Target, the cold shock-like protein CspB from Gammaproteobacteria: METGTVKWFNNAKGFGFICPEGGGEDIFAHYSTIQMDGYRTLKAGQMVNFDVHQGPKGNHASLIVPLGLDVVLQEAIPQEHAALA

Starting antibody Fv: VH: EVQLLESGGGLVQPGGSLRLSCAASGFTGEPLSMSWVRQAPGKGLEWVSSILVMTGSAYYADSVKGRFTISRDNSKNTLYLQMNSLRAEDTAVYYCAREEYAAGSSGLYMDVWGQGTTVTVSS VL: QAVLTQPASLSASPGASASLTCTLRSGINVDDYNIYWYQQKPGSPPQYLLRYYSDSSKQQGSGVPSRFSGSKDASANAGILLISGLQSEDEADYYCMIEEIHKDVFGGGTKLTVL

Folding the sequences together gives this model.
């Protein structure tokens, strides 16, 4: 399980890239591997934990767990829509 | 120079099938996504389908779901659109396009387009 | 109701400015979307012009002159393509596009005539 910061994530097609903590190549992230309820998405700058798997086209993130340290500062219920919202 | 070239268009009767090809050349790396966009005579652009290169995940316009299949042969850098159960309203010029990451955002845009191939569905 | 609505045609004089609108349907808000613009000249495929989300999040396409710019009119729920200093070569069809979940959506296009 590694830690990284989301570089960007496209909500329409459900994919993006994670910058691993400490550097290295960006890691491909697909929405189907995000561990959350509801619509599965990430936001640029969001911290995540994840596993790395090697595939034929490069490294893929799996078991992506958002790190929601800001959840205790909830003023209103967030709407799930990064680019949509 | 990155180039896309569509082929496989032609005249077909309603209910027929066609397979379009899009040959890519000059790519220095794998594209993020590839798309098909069509344009009926005298009409505007209509997105048809996209495929994520890394996963093979595919998305379709409602008007073509269940009839069209997008695919890519990574070893040949060739995108395909299998079109079945063709209808008169499928008559259009079909473009393939490469989608690229838009700097400063999470969005994708179509940065390279082919010249198009014409599909005519007529009895 | 169409997701994106563009006027069918617009005319302007050389050297003037043209303001092309792309209005989103009710139920979605222009402030939430990247607005992409494409130019298509007769007999040619479309070409990417630019993306506008906000003044701090925008992108000019490669080789696209700075006289093309994007903005939004929130009160009209619309994206705007501004073309200043119009030249005869700007006569073309212009399409806006947004990304929705699992699909791309184009507007109907505006034919710009430079008289």
């Amino acid at each position: 399980m590694e830690t990284g910061t989301v570089k960007w994530f496209n909500n329409a097609k459900g994919f993006g890239f994670i910058c691993p903590e400490g550097g290295g190549e960006d890691i491909f992230a697909h929405y189907s591997t995000i561990q959350m309820d509801g619509y599965r998405t990430l936001k640029a700058g969001q911290m995540v934990n994840f596993d790395v798997h090697q595939g034929p086209k490069g490294n893929h993130a799996s078991l992506i767990v958002p790190l929601g340290l800001d959840v205790v500062l909830q003023e209103a219920i967030p709407q799930e829509h990064a680019a949509l919202a | 120079e990155v180039q896309l070239l569509e082929s496989g268009g032609g005249l077909v009767q309603p209910g027929g099938s066609l397979r379009l090809s899009c040959a890519a050349s000059g790519f220095t790396g794998e594209p993020l996504s590839m798309s098909w966009v069509r344009q009926a005579p005298g009409k505007g652009l209509e997105w048809v389908s996209s495929i994520l290169v890394m996963t093979g995940s595919a998305y379709y316009a409602d008007s073509v779901k269940g009839r069209f299949t997008i695919s890519r042969d990574n070893s040949k850098n060739t995108l395909y659109l299998q079109m079945n159960s063709l209808r008169a309203e499928d008559t259009a010029v079909y473009y393939c396009a490469r989608e690229e990451y838009a700097a400063g955002s999470s969005g994708l845009y179509m940065d390279v387009w082919g010249q198009g191939t014409t599909v005519t569905v007529s009895s | 109701q169409a997701v994106l609505t563009q006027p069918a045609s617009l005319s302007a004089s050389p050297g003037a400015s043209a303001s092309l609108t792309c209005t989103l349907r009710s139920g979605i808000n222009v402030d939430d979307y990247n607005i992409y613009w494409y130019q298509q000249k007769p007999g040619s495929p479309p070409q990417y012009l630019l993306r506008y989300y906000s003044d701090s999040s925008k992108q000019q396409g490669s080789g696209v002159p700075s006289r093309f710019s994007g903005s939004k009119d929130a009160s009209a729920n619309a994206g705007i393509l501004l073309i200043s200093g119009l030249q005869s070569e700007d006569e073309a069809d212009y399409y806006c596009m947004i990304e929705e979940i699992h699909k791309d959506v184009f507007g109907g296009g505006t034919k710009l005539t430079v008289l």

The site centers on the target's aromatic strand residues W8, F9, F15, F17, F28 and H30, which meet the heavy-chain loops. Nearby, target N10 and A12 make hydrogen bonds with the antibody, and target K13 forms salt bridges with heavy E99 and light D104.

Antibody residues are marked heavy or light and numbered sequentially along each chain. Every structure here is a prediction, and every binding outcome is inferred from those structures, not measured.

## Heavy L32→V

What happens when heavy L32→V shortens a hydrophobic side chain in CDR-H1?

Computed binding goes down. Leucine rests against target W8, F15 and F17, and valine may be too short to span them. The candidate cannot be placed reliably, so its contacts are unknown.

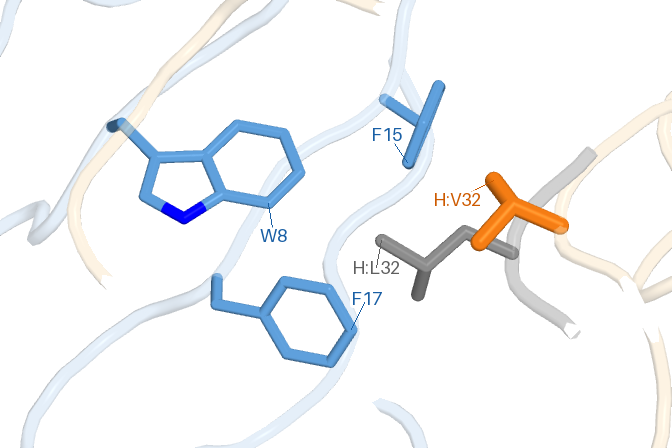
Heavy L32→V is shown with the old side chain gray, the new one orange, and target W8, F15 and F17 blue. Only one of the repeated predictions is pictured each time, with dashes for its possible hydrogen bonds; the description keeps to bonds found in a majority of the models.

## Heavy L108→M

How does heavy L108→M, in CDR-H3, compare with the start?

It is predicted to be harmless, without offering a gain. Leucine touches target N10, K13 and F15, while methionine keeps N10 and F15. Its flexible chain plausibly fills much the same space. Leucine stays.

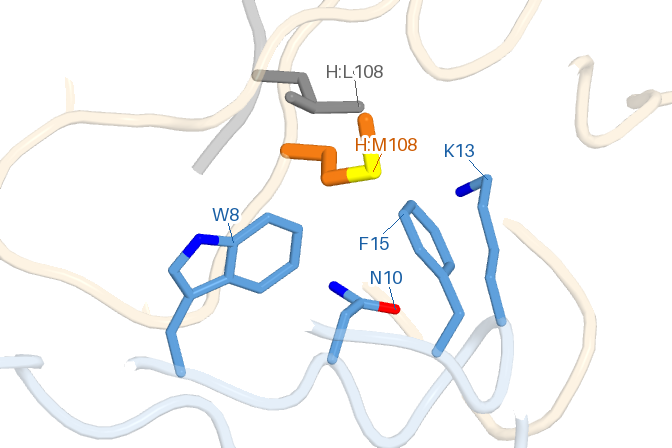
Heavy L108→M appears with target W8, N10, K13 and F15.

## Heavy S106→G

What follows when heavy S106→G removes a CDR-H3 side chain?

Computed binding holds about level, and serine is retained. Contact with target F9 disappears, but the hydrogen bond to target N10 comes from the backbone, which glycine still supplies.

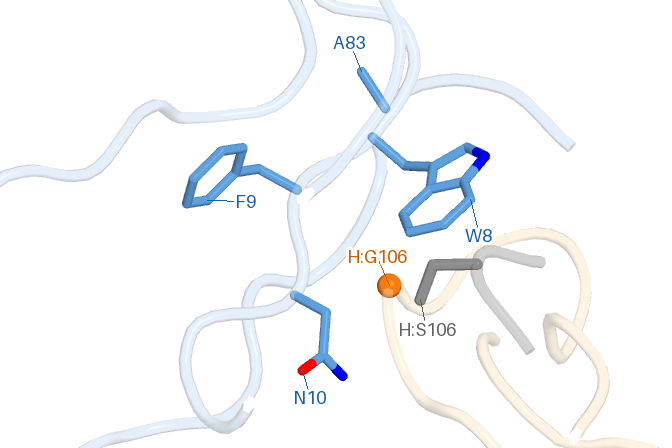
Heavy S106→G is drawn beside target W8, F9 and N10.

## Heavy M54→V

How does CDR-H2 respond to heavy M54→V?

The mutation is predicted to be harmful. Methionine reaches target F28 and K57, which a short, branched valine may fail to do. No dependable model of this candidate's interface is available to check that inference.

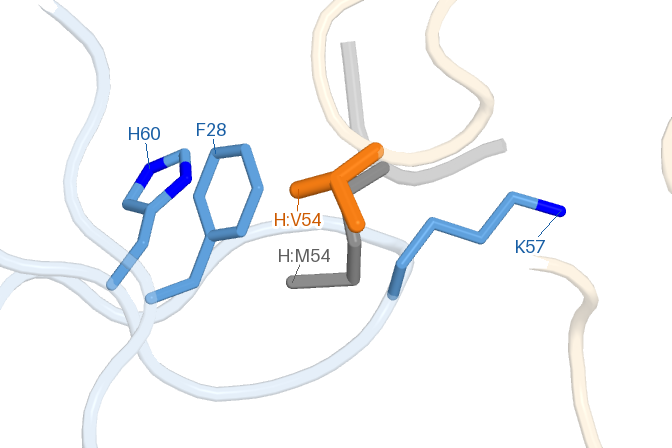
Heavy M54→V appears with target F28, K57 and H60.

## Heavy L108→I

What does heavy L108→I, an exchange of isomers, do?

Computed binding goes down, leaving the start as the running best. Unlike leucine and methionine, isoleucine branches next to the backbone, which may spoil the fit against target N10 and F15. Its actual placement is uncertain.

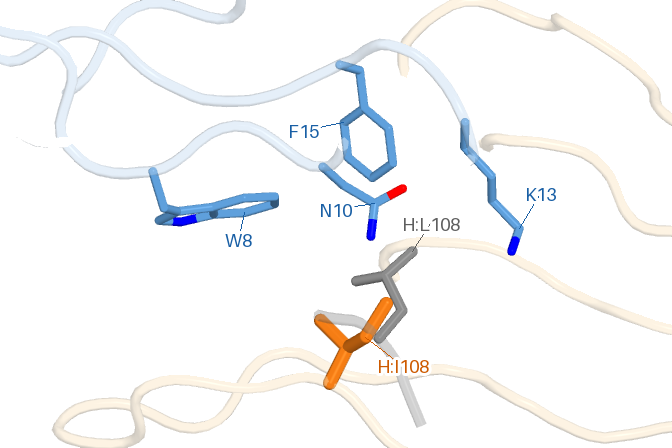
Heavy L108→I is overlaid on the earlier design's pose, with target W8, N10, K13 and F15.

## Heavy S33→V

What comes of replacing a polar CDR-H1 residue through heavy S33→V?

Computed binding goes up, and this candidate becomes the running best. Serine touches only target K13, whereas valine also meets F15. Extra nonpolar surface against that ring probably accounts for the gain.

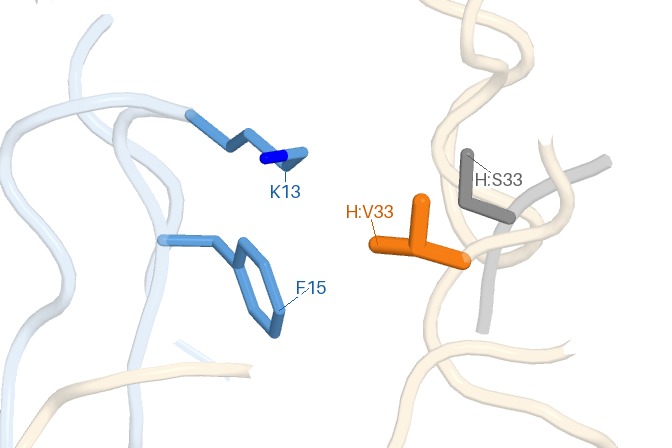
Heavy S33→V is shown beside target K13 and F15.

## Heavy Y101→K

With heavy V33 in place, how does heavy Y101→K in CDR-H3 fare?

It is predicted to be helpful and is carried forward. Lysine, whose long chain can lie along an aromatic ring, contacts target W8 as tyrosine does. Elsewhere, heavy E30 gains packing and a salt bridge with target K57, and heavy S105 gains a hydrogen bond to target E80. The benefit may therefore be partly indirect.

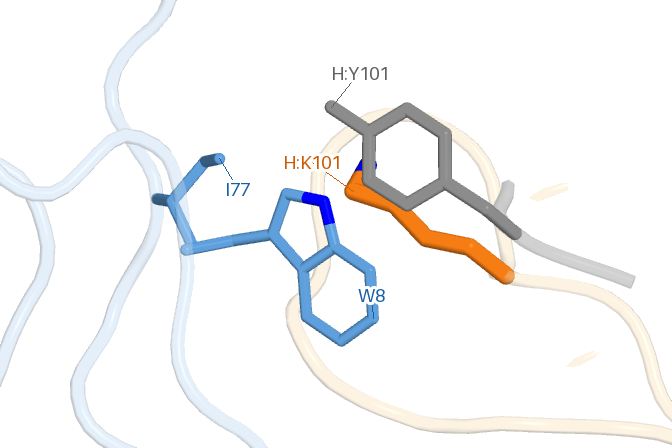
Heavy Y101→K appears with target W8 and I77.

## Heavy S106→A

What is the effect of removing a hydroxyl with heavy S106→A?

Computed binding is essentially unchanged, so serine stays. Alanine trades serine's hydrogen bond to the target F9 backbone for packing against F9. It keeps contact with target W8 and backbone hydrogen bonds to target N10 and E80, though heavy E30 stops packing against target K57. The hydroxyl seems dispensable.

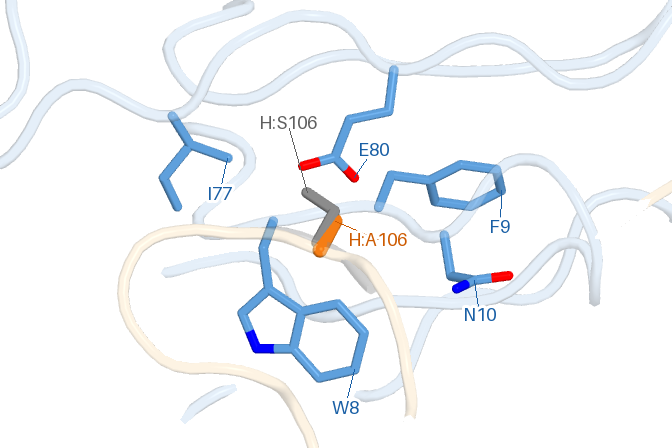
Heavy S106→A is drawn with target W8, F9, N10 and E80.

## Heavy S106→R

And what does heavy S106→R do at the same position?

Computed binding goes down sharply. Arginine lies against target F9 and E80, but loses the W8 contact and the hydrogen bonds to F9 and E80. The backbone bond to target N10 survives. Since serine, glycine and alanine are all tolerated, arginine is probably too bulky here.

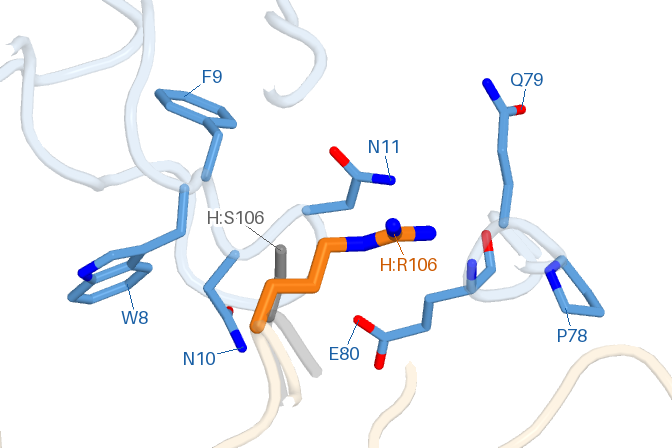
Heavy S106→R appears among target residues including W8, F9, N10 and E80.

## Light E99→S

How does light E99→S, which removes a CDR-L3 charge, compare with the running best?

It is predicted to be harmful. Glutamate hydrogen-bonds to target N10, while serine instead touches and hydrogen-bonds to target E80. Light Y36 gains a bond to E80 and light H102 meets target Y31, but heavy S105 and S106 lose their bonds to E80, and light N34 loses its packing there. The new contacts apparently fail to compensate.

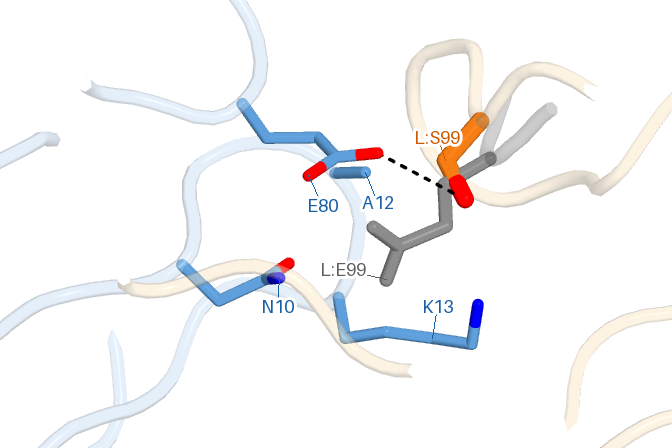
Light E99→S is shown with target N10, A12, K13 and E80.

## Heavy T55→N

What happens when heavy T55→N exchanges one polar CDR-H2 residue for another?

Computed binding goes up, giving a new running best. Both residues sit against target F28 and H30, so those contacts alone do not explain it. A subtle repositioning may: heavy S57 now hydrogen-bonds to target H30, light E99 touches target A12, and light H102 touches target Y31.

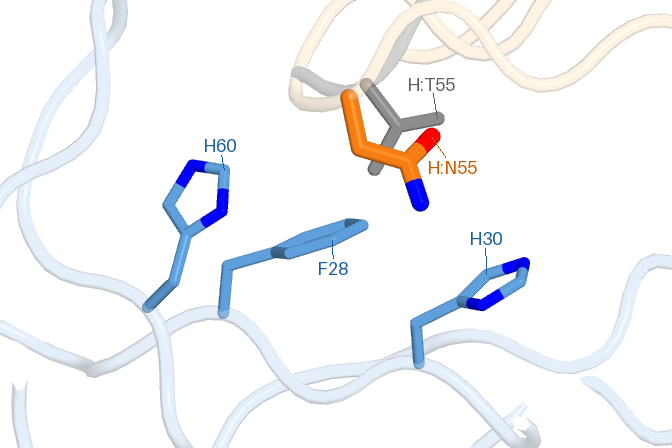
Heavy T55→N appears beside target F28, H30 and H60.

## Light E100→L

What does the hydrophobic mutation light E100→L do in CDR-L3?

Computed binding stays about the same, and the mutation is left behind. Either residue only grazes target A12, so leucine probably has little to bury. Heavy S105 and light N34 lose hydrogen bonds to target E80, and light Y53 loses contact with it, at no evident cost.

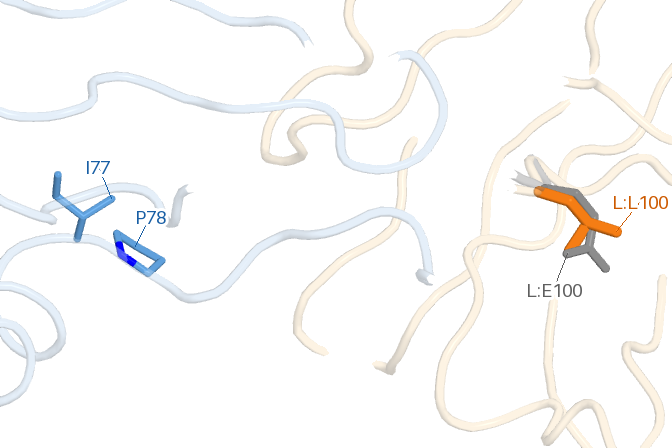
Light E100→L is drawn with target I77 and P78.

## Light I101→L

How does the neighboring mutation, light I101→L, turn out?

It is predicted to be harmless but is not adopted. Leucine preserves the contact with target Y39 and adds target L84, suggesting that either hydrophobic shape serves here.

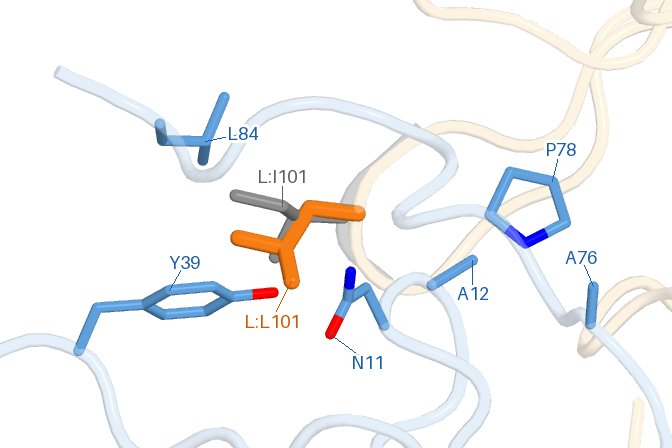
Light I101→L appears among target residues including A12, Y39 and L84.

## Light D32→T

What results from light D32→T in CDR-L1?

Computed binding hardly moves, so aspartate remains. It only brushes target E80, while threonine makes a backbone-to-backbone hydrogen bond with target H81. The contacts do not explain why that bond brings no gain.

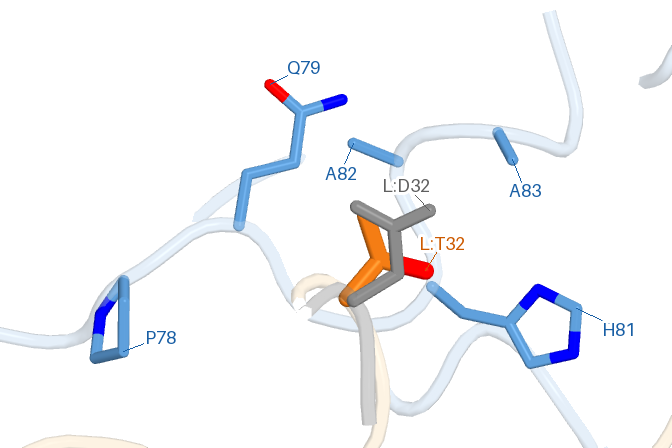
Light D32→T is shown with target P78, Q79, H81, A82 and A83.

## Light Y53→K

What happens when light Y53→K puts a positive charge in CDR-L2?

The mutation is predicted to be neutral, and the running best stands. Tyrosine leans on target E80, while lysine finds no stable target partner. Heavy S105 and light N34 also lose their hydrogen bonds to E80, suggesting that these contacts contribute little.

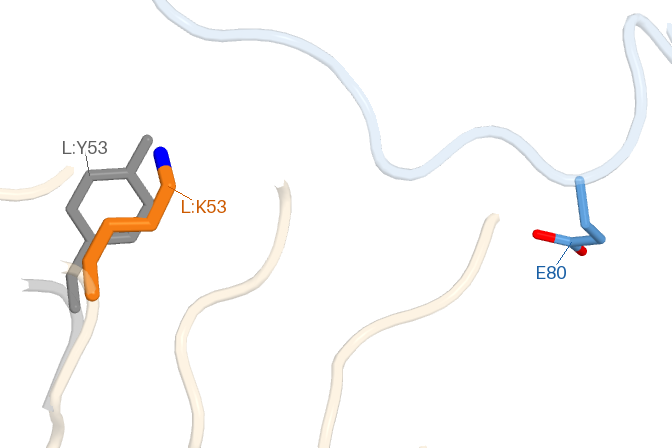
Light Y53→K appears beside target E80.

## What the predictions favor

The best design carries heavy S33→V/Y101→K/T55→N: VH: EVQLLESGGGLVQPGGSLRLSCAASGFTGEPLVMSWVRQAPGKGLEWVSSILVMNGSAYYADSVKGRFTISRDNSKNTLYLQMNSLRAEDTAVYYCAREEKAAGSSGLYMDVWGQGTTVTVSS VL: QAVLTQPASLSASPGASASLTCTLRSGINVDDYNIYWYQQKPGSPPQYLLRYYSDSSKQQGSGVPSRFSGSKDASANAGILLISGLQSEDEADYYCMIEEIHKDVFGGGTKLTVL

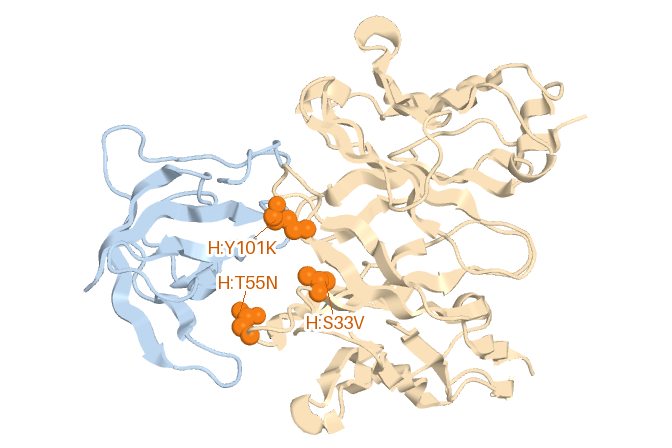
The whole final complex shows the target in pale blue, the antibody in pale orange, and side chains that differ from the start as orange spheres.

Computed binding goes up greatly relative to the start, and the interface is modelled with confidence.

The predictions favor covering the target's aromatic face with hydrophobic side chains of suitable reach: heavy L32, V33, L52 and M54, with leucine or methionine at heavy 108. They also favor heavy K101 against target W8 and heavy N55 against target F28 and H30. Polar anchors accompany this packing, with heavy E99 and light D104 pairing with target K13, heavy Y59 bonding to its backbone, and light E99 bonding to target N10.

The models argue for a small residue at heavy 106, and against arginine there, valine at heavy 32 or 54, isoleucine at heavy 108, and serine at light 99. Light 32, 53, 100 and 101 tolerate the mutations tried, while the predicted gains come from heavy-chain positions facing the target's aromatic strands.